Nanobody design against a Burkholderiales chemotaxis methylesterase

The target is a chemotaxis response regulator protein-glutamate methylesterase from Burkholderiales, and the sequence used may be a single domain of it. The binder is a 112-residue nanobody.

Target sequence: MGFRAYIVEDSVTIRDNLKEALKELADVEALGEADTEQEGKDWLLSHAEQWDIAIVDLFLREGSGLNVLEACRRRRPQQKMVVLSNHATREIRWRCAQLGADAVFDKSTEIDALMTWCRREQQRRATAGGVTEPGGAGARSGLH

Starting nanobody: EVQLVESGGGLVQAGGSLRLSCVASGITSNLELMAWYRQPPGNERDWVATIDGDSTKYADSVKGRFTVSRDNAKNTLYLQMNSLEPEDTATYYCWDPLRDIWGQGTLVTVSS

The predicted pose of the binder on its target:
Amino acid sequence: MGFRAYIVEDSVTIRDNLKEALKELADVEALGEADTEQEGKDWLLSHAEQWDIAIVDLFLREGSGLNVLEACRRRRPQQKMVVLSNHATREIRWRCAQLGADAVFDKSTEIDALMTWCRREQQRRATAGGVTEPGGAGARSGLH
Amino acid sequence: EVQLVESGGGLVQAGGSLRLSCVASGITSNLELMAWYRQPPGNERDWVATIDGDSTKYADSVKGRFTVSRDNAKNTLYLQMNSLEPEDTATYYCWDPLRDIWGQGTLVTVSS
């Protein structure tokens, strides 16, 4: 069973490119997408049993991806919240971590890192019945 | 310690212009994800515009008439409002979503 993603991003071009890259490079299937904060929150909260990764852009047409992240702060451990930012600075990474993000990626420079992160998470879950433990650092907002 | 203070609101006739300012104190320069919202009398707060670095987005109702900009030297966010209509009457707020801080608002009244 491959990973199931939900994408909160209002750019059609970015969404289409992300969906293709997730499928081809990370074996992740997108369940759908949202253009706005409210649509993103509503779907993610009402479908909590159906998604493994939420990919959320901070820069949204209406609202902010930070509010989506905060609304999903309490979730199942296997559900990962990944943030995309135009400028993934130390301050942005720190704030996203405070709101419960599992990873933060710069939209312009770190898309390959996102794909690698997704593959790593799939491998971690595939070996969850063993003694494999999470590494901890890496692409997460680990400013703590 | 971080504060946002809006100014520049007032009474203007339809077709006129105003420039709103939002002065931020205590905010560092690295993250400038900011937004303008407005609350028309008796209504809920509506999104107007967002700025993230050099990128901007606008609500359809203001696109082409409003421009958001930032002066980093002054830690000030601006909203230039042109071709104002009575429907633009509202209290305007700036918002720092990263810190979840709102300004106190500045009232804009557009008369016919």
């Amino acid at each position: 069973m491959g990973f199931r993603a939900y994408i909160v991003e209002d750019s059609v071009t970015i969404r289409d490119n992300l969906k293709e890259a997730l499928k081809e490079l990370a074996d992740v299937e997108a369940l759908g997408e949202a253009d706005t904060e409210q649509e993103g929150k509503d779907w993610l909260l009402s479908h909590a049993e159906q998604w493994d990764i939420a990919i959320v852009d901070l820069f949204l047409r209406e609202g902010s991806g930070l509010n989506v992240l905060e609304a999903c702060r309490r979730r199942r451990p296997q559900q990962k919240m990944v943030v995309l930012s135009n400028h993934a600075t130390r301050e942005i990474r720190w704030r996203c971590a405070q709101l419960g993000a599992d990873a933060v990626f710069d939209k312009s420079t770190e898309i390959d890192a996102l794909m690698t992160w997704c593959r790593r998470e799939q491998q971690r879950r595939a070996t969850a019945g063993g003694v494999t433990e999470p590494g901890g650092a890496g692409a997460r907002s680990g400013l703590h | 310690e971080v504060q946002l203070v809006e100014s520049g609101g007032g009474l203007v006739q339809a077709g006129g212009s105003l420039r709103l300012s939002c002065v931020a104190s205590g905010i560092t320069s690295n993250l400038e994800l900011m937004a303008w919202y407005r609350q028309p009398p008796g209504n809920e707060r509506d999104w107007v515009a967002t700025i993230d670095g050099d990128s901007t987005k606008y609500a359809d109702s203001v696109k082409g008439r409003f421009t958001v900009s930032r002066d980093n030297a002054k830690n000030t966010l601006y909203l230039q409002m042109n071709s104002l209509e009575p429907e633009d009457t509202a209290t305007y707020y700036c918002w720092d979503p990263l810190r979840d801080i709102w300004g106190q608002g500045t009232l804009v009244t557009v008369s016919s």

The site combines loops and helices. In the starting model, the nanobody's CDR2 and framework meet target D10, N86 and the loop around F59, while CDR3 reaches S64 and the helical residues L66, N67, E91 and R95. Numbering is sequential along each chain, with no antibody scheme applied.

All structures here are computed, and each mutation's effect is inferred from those predictions rather than measured. Mutations are always in the nanobody, and each variant is made from and compared with the parent sequence, the best design up to that point.

Variant 1. L98V changes a CDR3 leucine that packs against target L66, E91 and R95 and makes a backbone hydrogen bond to R95. Predicted binding is improved, and the variant becomes the parent sequence. Valine keeps L66, R95 and the hydrogen bond but no longer reaches E91. It remains a nonpolar partner for L66, though the contacts do not explain the gain.

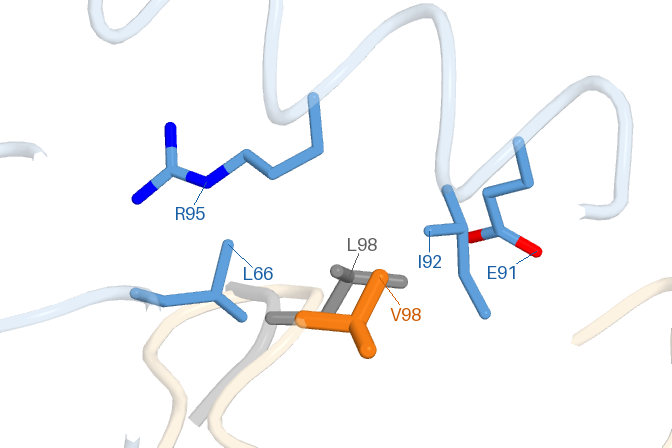
L98V beside target L66, E91, I92 and R95, with the old side chain in gray, the new one in orange and target residues in blue. In every panel, a dashed line is a polar contact in that particular model; the text counts only contacts that most of the models share.

Variant 2. P97L replaces the neighboring CDR3 proline, which rests against target S64. The variant scores below the parent sequence. Leucine still touches S64, but nanobody W95 loses its packing on target N67. Proline restricts the backbone, so removing it may disturb how the loop presents its other residues.

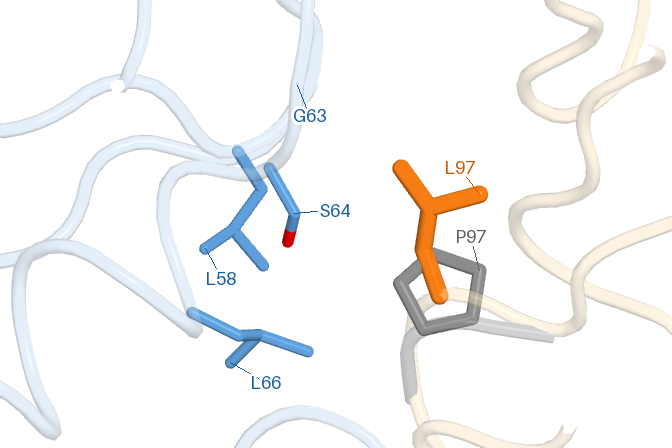
P97L with target L58, G63, S64 and L66.

Variant 3. T56L+K57I+V98T alters CDR2 and CDR3 together. T56 only grazes target F59, and V98 packs on L66 and R95. K57 forms a salt bridge with target D10, hydrogen-bonds to the F59 backbone and lies along F59, L60 and R61. The variant is predicted to bind far worse, and no reliable pose emerges. Isoleucine cannot make either of the lysine side chain's polar bonds, which is a plausible cause, but this variant cannot separate the three mutations.

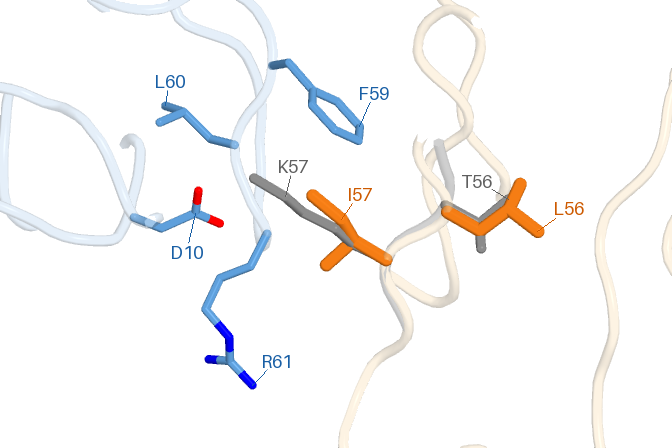
K57I and T56L laid onto the parent's pose, with target D10, F59, L60 and R61.

Variant 4. D52I replaces a CDR2 aspartate that packs on target F59 and N86 and hydrogen-bonds to N86. The mutation is expected to hurt, and the nanobody's placement becomes uncertain. Isoleucine gives up the side-chain hydrogen bond and branches close to the backbone, a shape that may fit poorly beside F59.

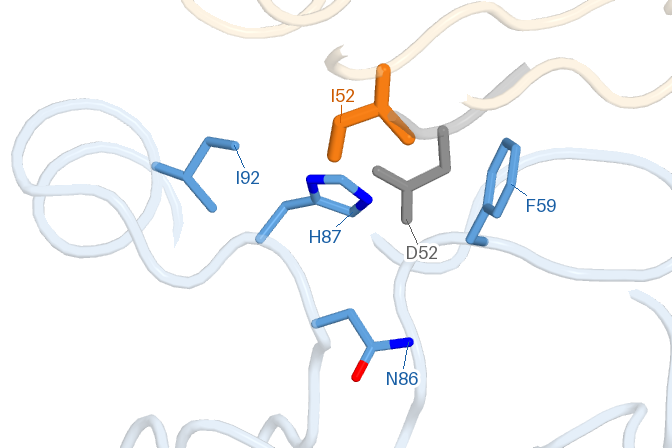
D52I with target F59, N86, H87 and I92.

Variant 5. E32Q removes the charge from a CDR1 residue that just brushes target H87. Predicted binding is reduced, with no dependable model of the complex. The two side chains are nearly the same size, so the charge may matter, but such a marginal contact does not account for the loss.

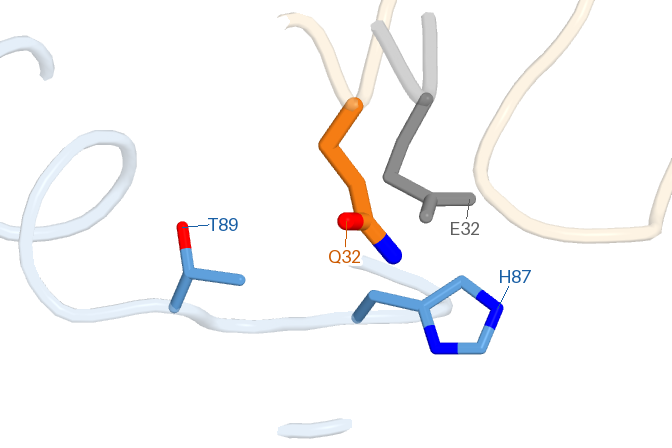
E32Q with target H87 and T89.

Variant 6. T50F puts an aromatic ring in place of a small CDR2 residue that packs on target F59. It scores far below the parent sequence and yields no trustworthy pose. Although two phenylalanines can stack well, threonine already touches F59, and there is probably no room for the much larger ring.

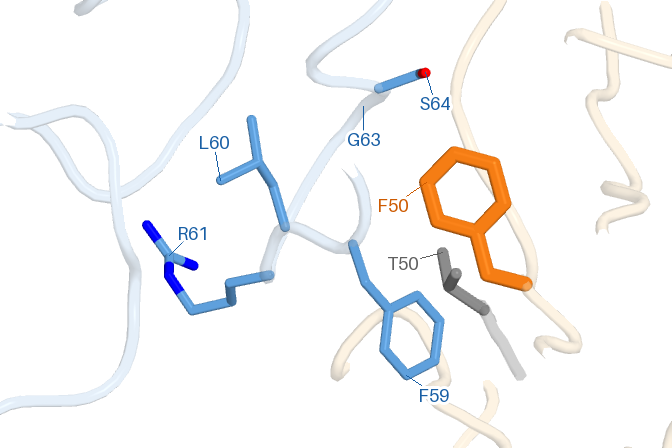
T50F with target F59, L60, R61, G63 and S64.

Variant 7. L33Y+D52L+S55D changes one CDR1 and two CDR2 positions. L33 makes only glancing contact with target L58, F59 and S64, D52 packs on F59 and hydrogen-bonds to N86, and S55 touches F59. The combination is predicted to bind better and becomes the parent sequence. Y33 packs on target L58, L66 and I92 and hydrogen-bonds to S64 and the L58 backbone. L52 packs on F59 and H87, while D55 keeps F59 and adds a hydrogen bond to H87. Elsewhere, nanobody V98 trades L66 for E91, W47 gains G63, K57 leaves R61, and Y37 loses a hydrogen bond to the G63 backbone. Tyrosine plausibly suits a patch that offers both nonpolar surface and polar partners, and the CDR2 pair engages H87 in place of N86. No mutation can be credited alone.

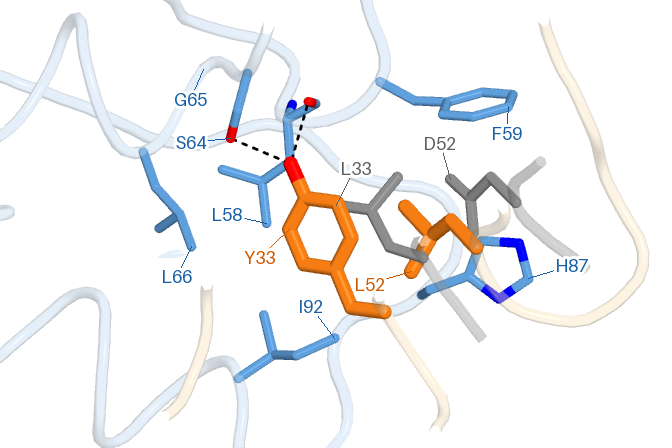
L33Y and D52L with target L58, F59, S64, G65, L66, H87 and I92.

Variant 8. V98M lengthens the CDR3 valine, which now packs only on target E91. The variant scores above the parent sequence and replaces it. Methionine packs on L66, I92 and R95 and restores the backbone hydrogen bond to R95. Nanobody Y37 regains its bond to G63 and W95 also touches G63, while the W47 contact with G63, the K57 contact with L60 and the salt bridge from R99 to target E91 are lost. A long, flexible, nonpolar side chain probably reaches the L66 and I92 surface more easily than valine can in this background.

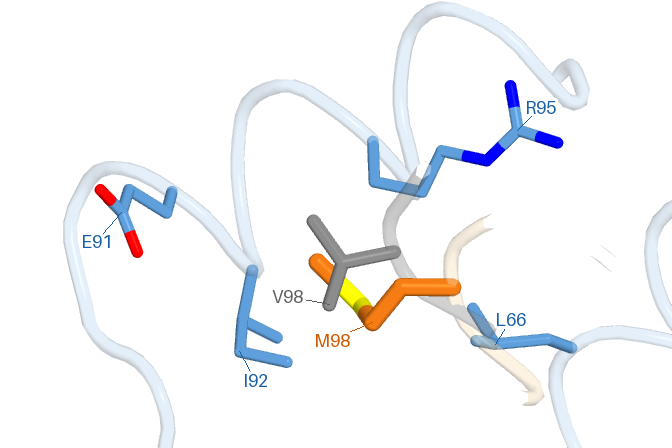
V98M with target L66, E91, I92 and R95.

Variant 9. D55S+P97E+M98L restores two starting residues and adds a charge to CDR3. In the parent, D55 hydrogen-bonds to target H87, P97 lightly touches S64 and L66, and M98 packs on L66, I92 and R95. Predicted binding is essentially unchanged, so the parent sequence stays. S55 loses the H87 bond, L98 exchanges L66 for E91, and E97 hydrogen-bonds to S64 and, through its backbone, to R95. Nanobody D100 moves away from the like-charged target E70 and forms a salt bridge with R95, while Y37 and W95 lose G63. Gains and losses may cancel, so the individual mutations need not be neutral.

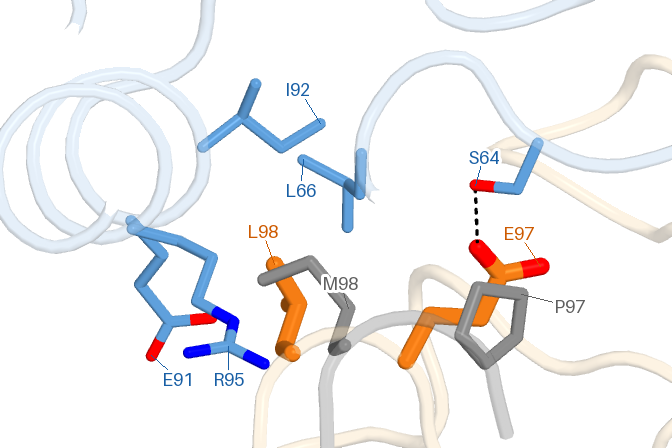
M98L and P97E with target S64, L66, E91, I92 and R95.

Variant 10. N30H+I51Q+L52H introduces polar side chains in CDR1 and CDR2. N30 has no consistent target contact, I51 skims F59, and L52 packs on F59 and H87 with a backbone hydrogen bond to H87. Predicted binding is greatly reduced. H30 and Q51 make no stable contact, and H52 packs on F59, H87 and I92 without the hydrogen bond. Nanobody R99 recovers its salt bridge with target E91. Histidine may suit this spot less well than leucine, or glutamine may unsettle CDR2, since the isoleucine it replaces usually faces the nanobody core. The effects cannot be separated.

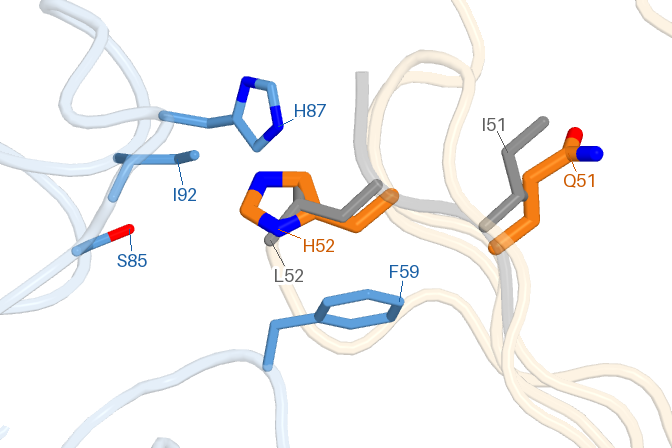
L52H and I51Q with target F59, S85, H87 and I92.

Variant 11. S29Y enlarges a CDR1 residue that has no lasting contact with the target. It scores about level with the parent sequence and is not kept. Tyrosine finds no partner either, which suggests that this position lies outside the interface.

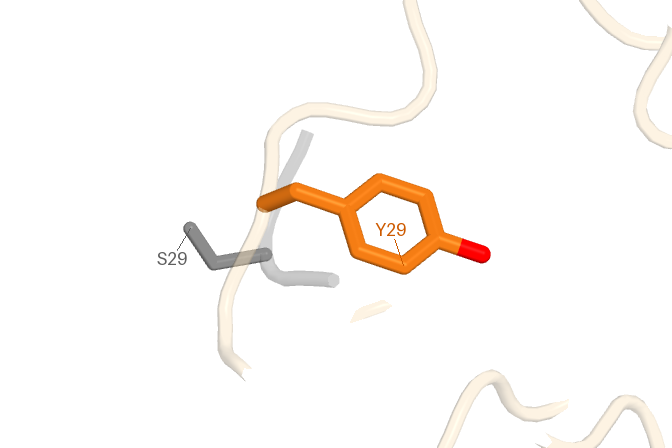
S29Y, with no target residue near enough to be drawn.

Variant 12. K57I, this time alone, replaces the lysine that pairs with target D10, hydrogen-bonds to the F59 backbone and packs on F59. The mutation is expected to hurt badly, and no convincing pose remains. Isoleucine offers nonpolar surface but neither charge nor a side-chain donor, so the lost polar bonds are the likely cause. K57I could therefore have been enough to explain variant 3, although that had a different parent.

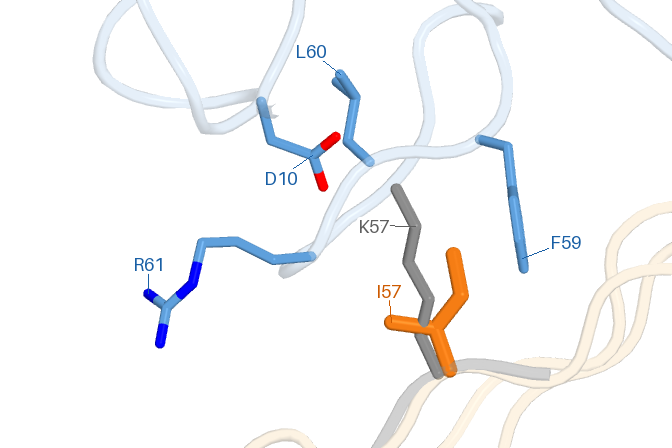
K57I laid onto the parent's pose, with target D10, F59, L60 and R61.

Variant 13. L52T shortens the CDR2 leucine that sits against target F59 and H87. The variant is predicted to bind much worse. Threonine keeps both partners and the backbone hydrogen bond to H87, so the contacts alone do not explain the drop. It may cover the two rings less fully, and it shares the early branching of the isoleucine in variant 4.

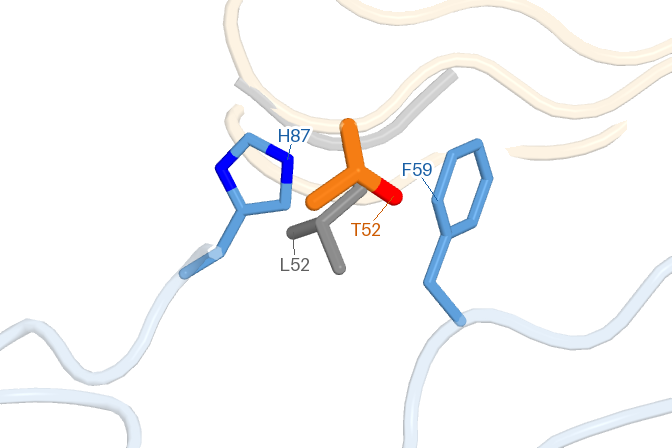
L52T with target F59 and H87.

Variant 14. Y33P replaces the CDR1 tyrosine that packs on target L58, S64 and L66 and hydrogen-bonds to S64 and the L58 backbone. It scores far below the parent sequence, and its position on the target is unresolved. Proline lacks both the aromatic ring and the hydroxyl. It may also distort the backbone, so the loss does not measure the tyrosine's contribution alone.

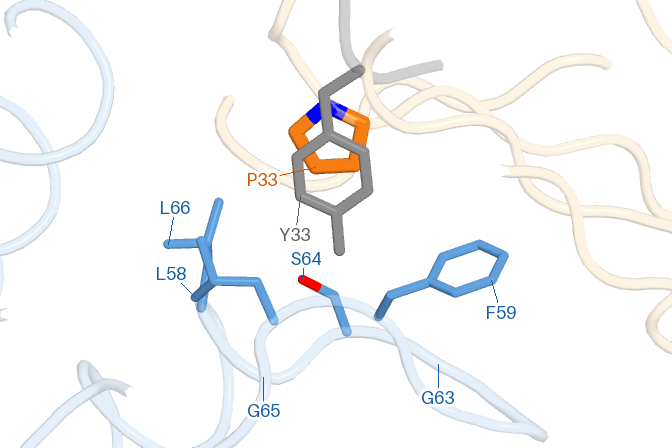
Y33P with target L58, F59, G63, S64, G65 and L66.

Variant 15. L52W+D55S+K57S changes three CDR2 residues that surround target F59. L52 and D55 also engage H87, and K57 pairs with D10. Predicted binding falls sharply, leaving no credible pose. Serine at 57 cannot form the salt bridge, serine at 55 lacked the H87 bond in variant 9, and tryptophan may crowd the site. Losing the lysine could suffice given variant 12, so this says little about tryptophan itself.

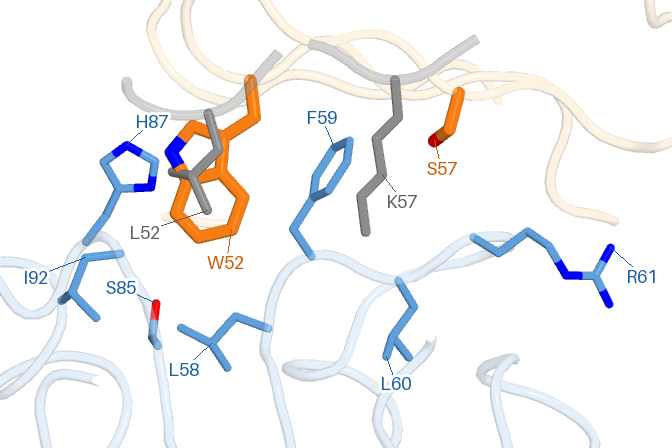
L52W and K57S with target L58, F59, L60, R61, S85, H87 and I92.

Variant 16. P97S replaces the CDR3 proline, now in only faint contact with target S64 and L66. The variant is predicted to bind worse. Serine gains a hydrogen bond to S64, which evidently does not compensate. Together with P97L, this suggests that proline helps by shaping the loop. Glutamate was tolerated here in variant 9, but only alongside other mutations.

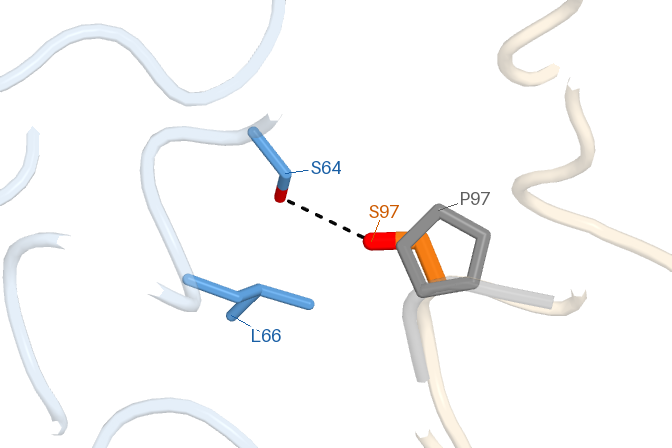
P97S with target S64 and L66.

Variant 17. L52D returns the starting aspartate to the position where leucine packs on target F59 and H87. The variant scores far below the parent sequence and has no well-defined pose. Aspartate offers less nonpolar surface to the rings and may repel nanobody D55, which the starting design lacked. The preference for leucine is clear in this background, though it may depend on Y33 and D55.

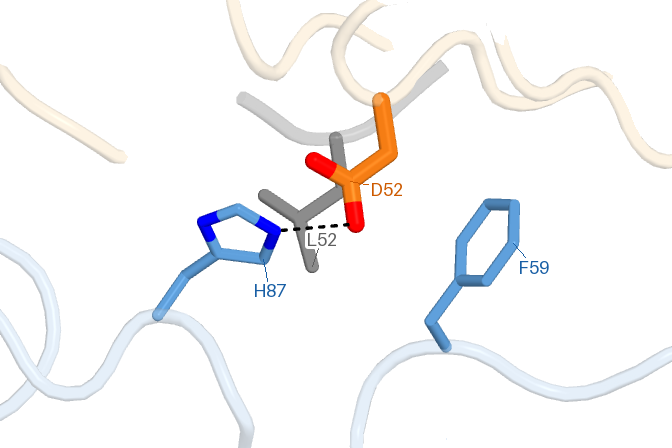
L52D with target F59 and H87.

The best design overall is variant 8, which carries L33Y+D52L+S55D+L98M relative to the start. It is predicted to bind far better than the starting nanobody, with moderate confidence in the modelled interface.

Final nanobody: EVQLVESGGGLVQAGGSLRLSCVASGITSNLEYMAWYRQPPGNERDWVATILGDDTKYADSVKGRFTVSRDNAKNTLYLQMNSLEPEDTATYYCWDPMRDIWGQGTLVTVSS

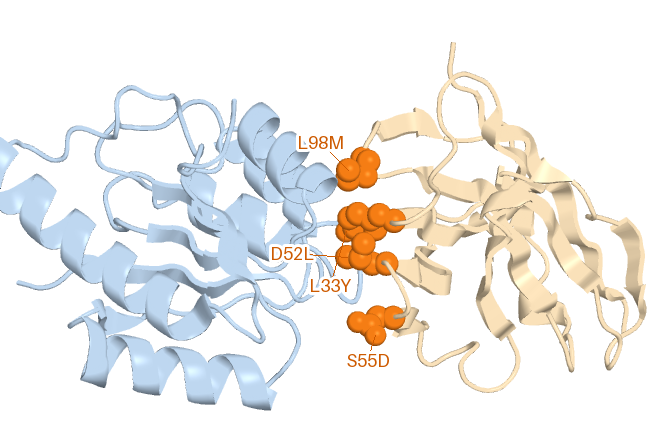
The whole final complex, with the target in pale blue, the nanobody in pale orange and the side chains that differ from the start as orange spheres.

The predictions favor a nanobody that surrounds target F59 with CDR2. This calls for a lysine at 57 to reach target D10 and the F59 backbone, a compact threonine at 50, and a leucine at 52 against F59 and H87. Aspartate at 55 adds a hydrogen bond to H87, though its separate value is untested. In CDR1, they favor tyrosine at 33 to pack on target L58 and L66 and bond to S64 and the L58 backbone. In CDR3, they favor proline at 97 and a flexible nonpolar methionine at 98 against target L66, I92 and R95. Nanobody Y37, W47 and W95 cover target R61 to S64 and N67, but were never varied.

The predictions argue against removing the charge at nanobody 57 or 32, adding aromatic bulk at 50, placing a polar or beta-branched residue at 52, putting proline at 33, and using leucine or serine at 97. Added bulk at 29 brings no predicted gain. Nanobody D100 remains close to the like-charged target E70, and whether relieving that alone would help is untested.